Side-chain substitutions in a minibinder against a HAD family hydrolase

The surface covered by the binder, on a HAD family hydrolase from Actinomycetota, spanned strands bearing arginine and tryptophan, a histidine-rich helix, a second helical stretch and adjoining loops. All structures and binding outcomes described here came from computational prediction, and none was measured.

Target sequence: MRERWFGATGRRVPEIAVEGELDVEGALVLDDVSDATGLHVAHQHGTPVVVRASSPDDVKAALARPEVSTVLVPPERRDLLDLDLRELTYGTDRAAG

Starting binder, 63 residues in two helices: SSEIRSLIDDFIDNAEYSLSYIESALRRALRSGDKKEIRAAFNAADDYFDKILDFYEYILEKA

The first design carried Y17R, K51R, F55L and K62F, and its predicted binding strength shrank relative to the starting binder, which remained the incumbent. Binder position 17 traded packing on target P66 for a salt bridge to D93, and L55 gained contact with target Y90. R51 lay close to target R2 and R4, where repulsion may have outweighed those gains.

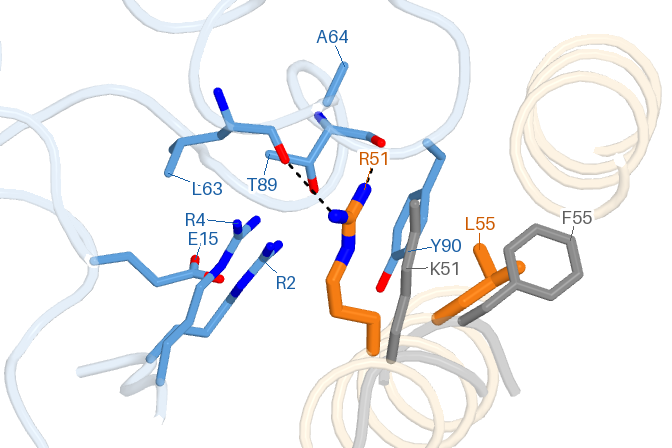
K51R and F55L are shown with target R2, R4, T89 and Y90, with old side chains in gray, new ones in orange and target residues in blue. Each close-up shows one of several predicted models, with close polar atoms joined by dashes; the text goes by what most predictions agree on, which may be fewer bonds.

The modelled affinity of the Y21N, R28T, D50Y and D54W design sank below the incumbent's. Binder Y21 had rested against target H40, H43, P66 and E67, whereas the smaller asparagine held no lasting contact. Replacing the aspartates also removed salt bridges to target R12 and R2, so both lost packing and lost charge pairing plausibly contributed.

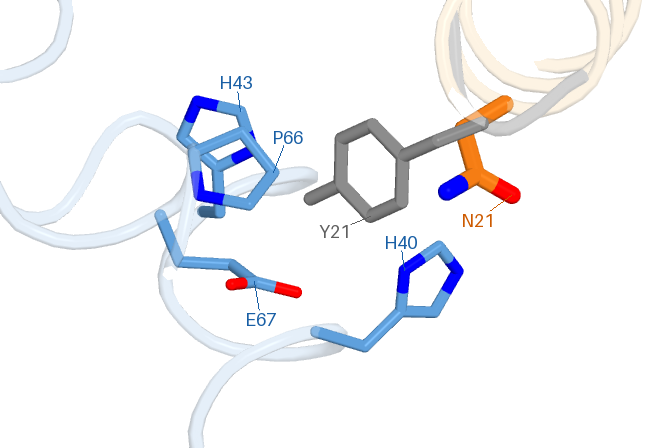
Y21N is shown with target H40, H43, P66 and E67.

With Y21L, R28S and K36R, the binder's predicted affinity rose. Leucine kept all four of the tyrosine's packing partners, suggesting that nonpolar bulk suited this site. S28 added a hydrogen bond to target Q44, and R36 exchanged packing on target G46 for a hydrogen bond to the H45 backbone. All three substitutions were carried forward.

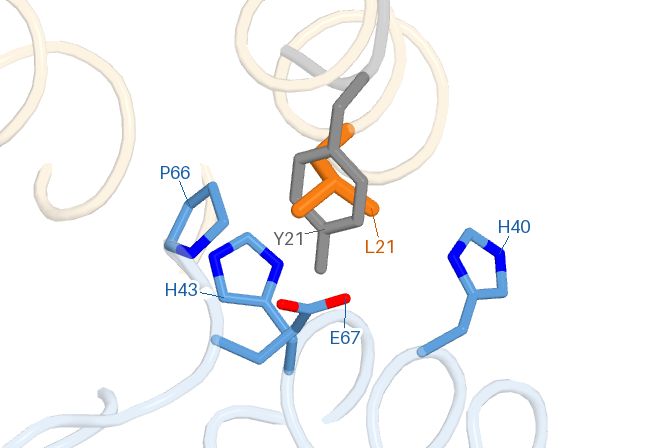
Y21L is shown against target H40, H43, P66 and E67.

With L21Y, S24R, R36K and D47N in place, computed binding was much weaker than for the incumbent, and the binder shifted on the target. Position 24 lost hydrogen bonds to target H40 and Q44, and position 36 lost its bond to target H45. Neutral N47 still bonded to the backbone of target W5 but gave up the salt bridge to R12.

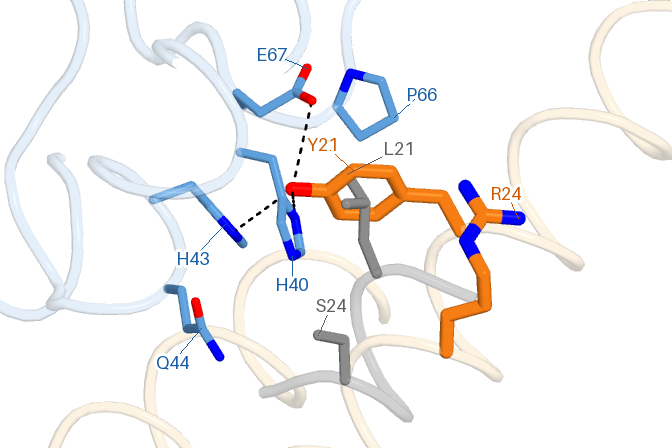
L21Y and S24R are shown with target H40, H43, Q44, P66 and E67.

Against the target, the L21S, R36K, A44S and D54P design was predicted to perform far worse than the incumbent. S21 only grazed target H40, and P54 lost the aspartate's salt bridges to target R2 and R86 and its hydrogen bond to Y90. Proline may also have distorted the second helix. The binder moved, and a new hydrogen bond from S44 to target H43 evidently did not compensate.

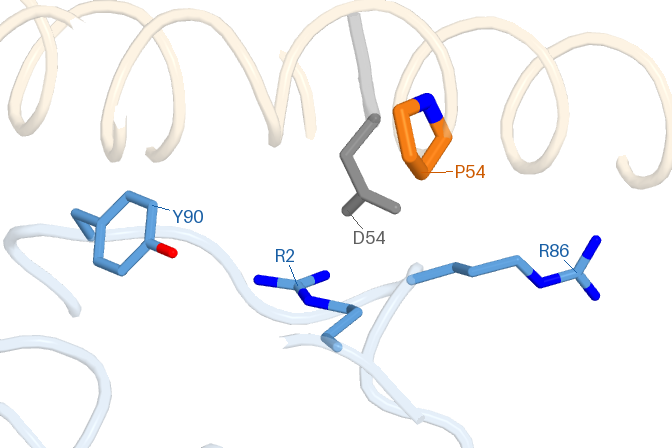
D54P is shown with target R2, R86 and Y90.

Carrying L21E, S28R and R36K, the modelled complex appeared much less stable than the incumbent's. Glutamate replaced the leucine's packing with a negative charge beside target E67, a likely source of repulsion. The hydrogen bonds from binder positions 28 and 36 to target Q44 and H45 also disappeared.

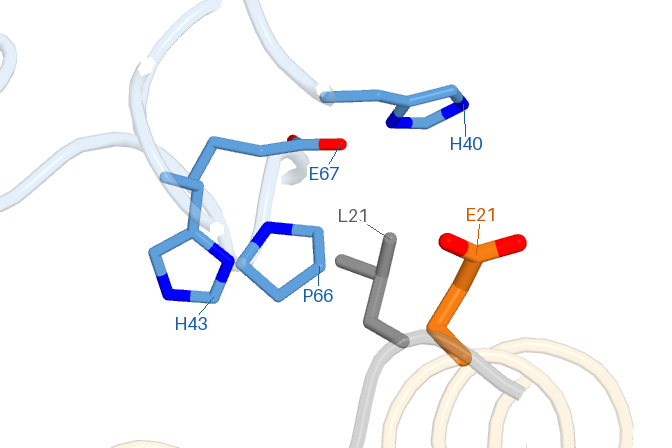
L21E is shown with target H40, H43, P66 and E67.

For the S6A, N14T, A25M and Y48L design, the predicted strength of binding grew. Where alanine had made no lasting contact, the longer M25 lay against target H43 and Q44, although binder L21 lost its packing on H40 and H43. Methionine offered the most direct explanation, but the other three substitutions, which lacked steady target contacts, could have acted through the binder's fold. This design became the incumbent.

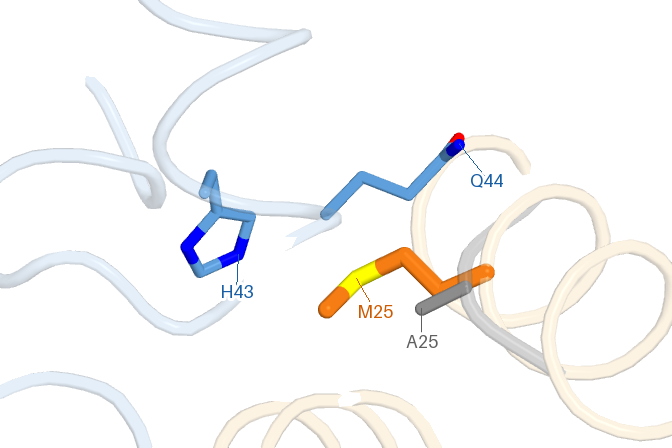
A25M is shown with target H43 and Q44.

The expected affinity of the E37V, A40L, D50T and Y58Q design dropped far below the incumbent's. The binder could not be placed reliably, so its new contacts were unknown. The substitutions removed side chains that had hydrogen-bonded to target H45, paired with R12 and, in the case of binder Y58, covered target R86, E87 and Y90.

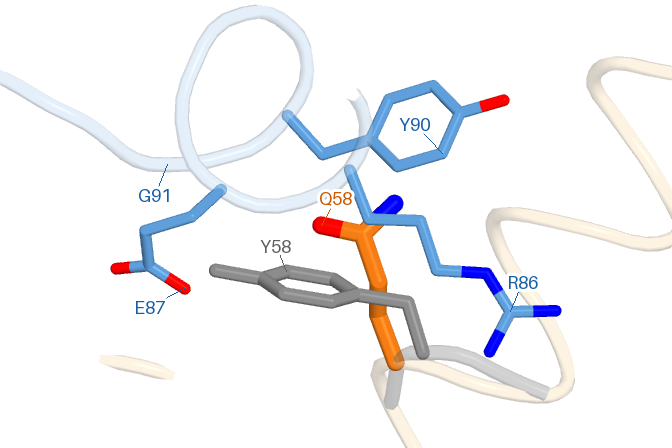
Y58Q is shown overlaid on the incumbent's pose, with target R86, E87, Y90 and G91.

With D10G, S18E, L21Y and S28R, the computed affinity for the target rose. Y21 packed against target H40 and H43 as well as P66 and E67, and made hydrogen bonds to H40 and E67 that a leucine side chain could not. E18 settled against target P66, while R28 kept contact with target Q44 without the serine's hydrogen bond. Tyrosine had also featured in a losing design, so its value may have depended on its neighbours. All four substitutions were retained.

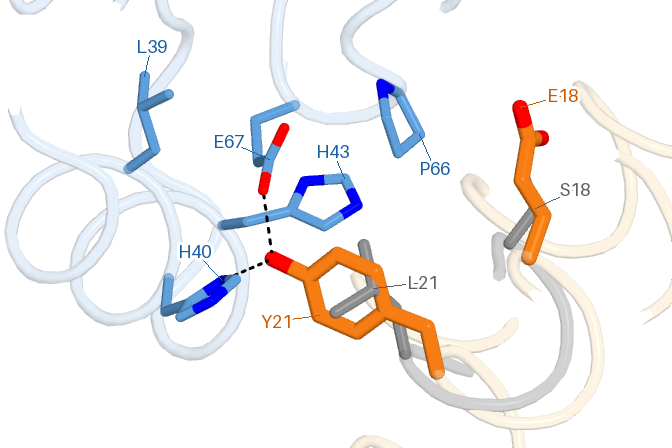
L21Y and S18E are shown with target H40, H43, P66 and E67.

With Y17S, E37D, D46Q and E61S in place, predicted binding was much weaker than for the incumbent. Q46 preserved the contacts with target W5, but salt bridges from positions 46 and 61 to target R12 and R86 were lost. The shorter D37 no longer packed against target Q44 and H45, suggesting that reach mattered there.

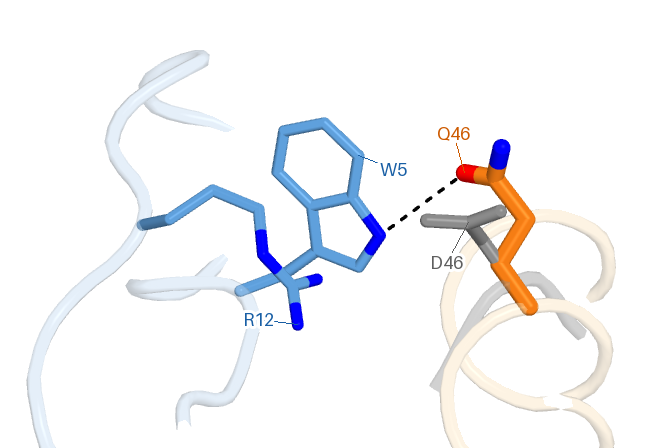
D46Q is shown with target W5 and R12.

The Y21E, S24R, D47S and K51S design performed far worse than the incumbent in the prediction. Glutamate retained none of the tyrosine's contacts. S47 lost the salt bridge to target R12 and the bond to the W5 backbone, and S51 scarcely reached target Y90, so both binder helices gave up contacts at once.

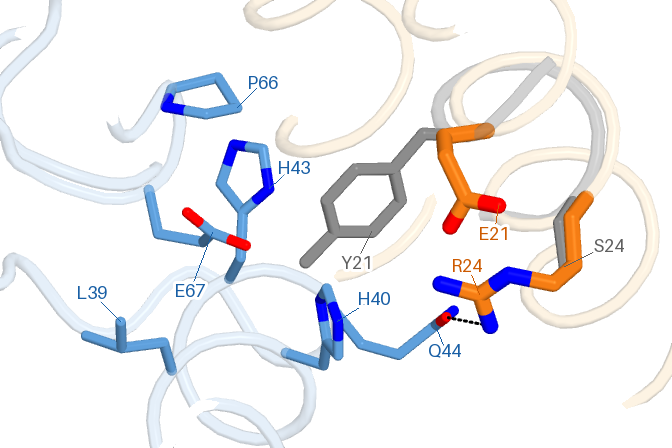
Y21E and S24R are shown with target H40, H43, Q44, P66 and E67.

Carrying R28H, D54L and Y58E, the computed complex appeared far less stable than the incumbent's. The binder changed position, and none of the new side chains engaged the target steadily. D54 and Y58 had together held target R2, R86, E87 and Y90, and their replacement probably released that end of the interface.

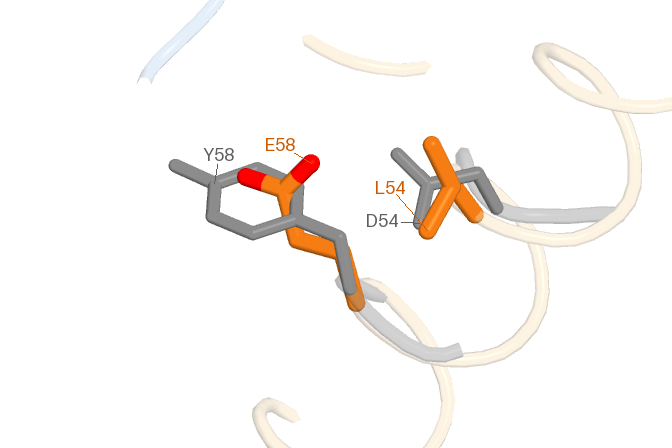
Y58E and D54L are shown with the incumbent laid onto the new pose, where no target residue was near enough to draw.

For the S24L, E37Q, D54E and K62R design, modelled binding strength shrank sharply. E54 kept the salt bridge to target R2 but not the one to R86, and binder Y21 lost its bond to target H40 and its packing on P66. R62 gained a salt bridge to target E87. These mixed changes did not fully explain so large a decline.

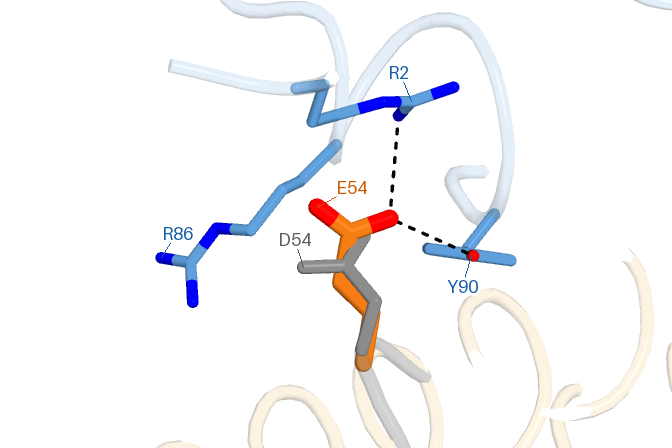
D54E is shown with target R2, R86 and Y90.

The predicted affinity of the M25Y, E37I, D46E and D47S design sank far below the incumbent's, and no dependable arrangement of the complex emerged. M25 and E37 had lain along target H43 to H45, while both aspartates had engaged target W5 and R12. Disturbing the two patches together may have caused the decline.

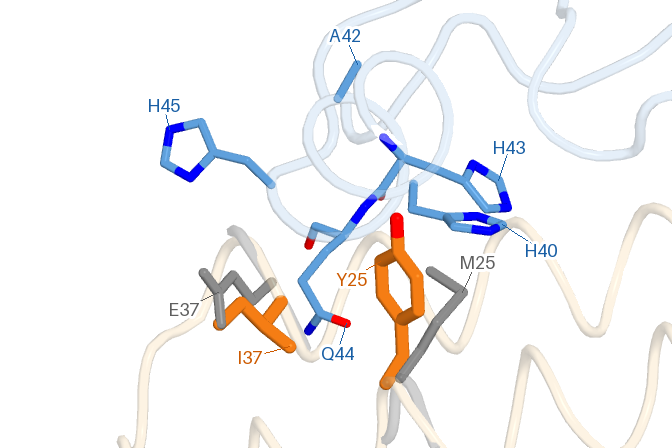
M25Y and E37I are shown superimposed on the incumbent's pose, with target H40, H43, Q44 and H45.

With D13P, M25G, R28K and F55S, the binder's expected affinity fell steeply. Glycine removed the methionine's contacts with target H43 and Q44, and K28 only brushed Q44, although S55 still touched target Y90. Proline and glycine both disfavor helices and may have destabilized the binder's first helix.

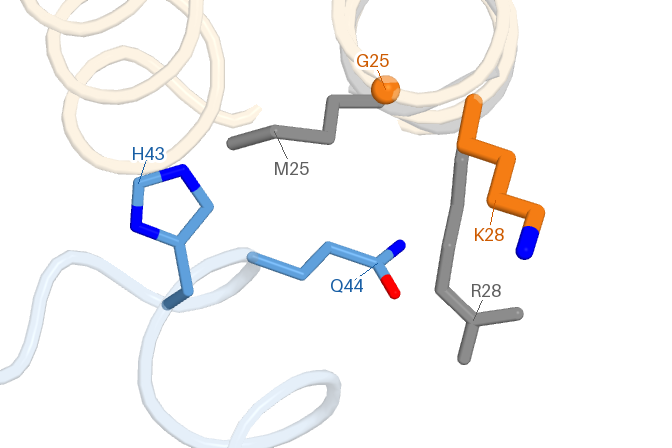
M25G and R28K are shown with target H43 and Q44.

With N43V, K51W and Y58Q in place, computed binding was far weaker than for the incumbent, and the binder's placement was too uncertain to assign contacts. The valine side chain could not reproduce the asparagine's hydrogen bonds to the backbone of target G7 and T9. K51 and Y58 had both rested on target Y90, and their replacements may have fitted poorly there.

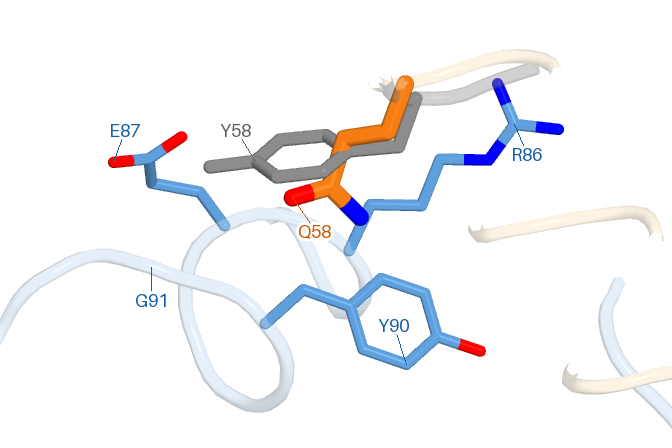
Y58Q is shown laid onto the incumbent's pose, beside target R86, E87, Y90 and G91.

Against the target, the N43L, D46T and E61L design was predicted to perform on par with the incumbent, which was kept. L43 exchanged hydrogen bonds to the target backbone for packing on target W5 and A8, and T46 still bonded to W5. Salt bridges from positions 46 and 61 to target R12 and R86 seemed dispensable here, perhaps because other binder carboxylates served the same arginines.

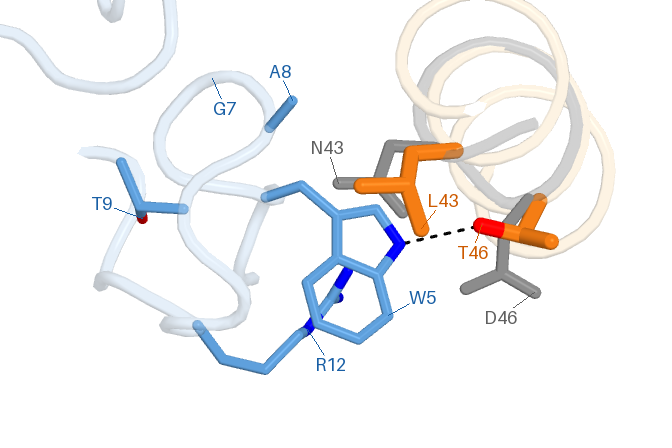
N43L and D46T are shown with target W5, G7, A8, T9 and R12.

The best design overall was the ninth, with far better predicted binding than the start. Its net substitutions were S6A, D10G, N14T, S18E, A25M, K36R and Y48L, positions 21 and 28 having returned to their original residues.

Final sequence: SSEIRALIDGFIDTAEYELSYIESMLRRALRSGDKREIRAAFNAADDLFDKILDFYEYILEKA

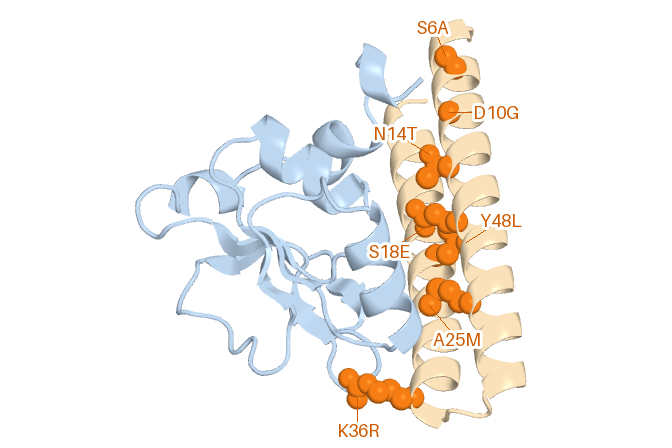
The final complex is shown with the target in pale blue, the binder in pale orange and side chains that differ from the start as orange spheres.

Because substitutions came in groups, the preferences of individual positions remained inferences. Against target H40 to H45, P66 and E67, the predictions favored tyrosine or leucine at binder position 21, methionine at 25, arginine at 36 and glutamate at 37. Against target R2, R12 and R86, they favored an acidic helix face, particularly aspartates at 47, 50 and 54, with tyrosine at 58 covering target R86, E87 and Y90. Binder positions 43, 46 and 61 tolerated one set of less polar replacements. The predictions disfavored small or acidic residues at 21, bulky residues at 24, arginine at 51 beside the target's own arginines, proline within either helix, and every replacement tried for binder E37, D47, D54 or Y58.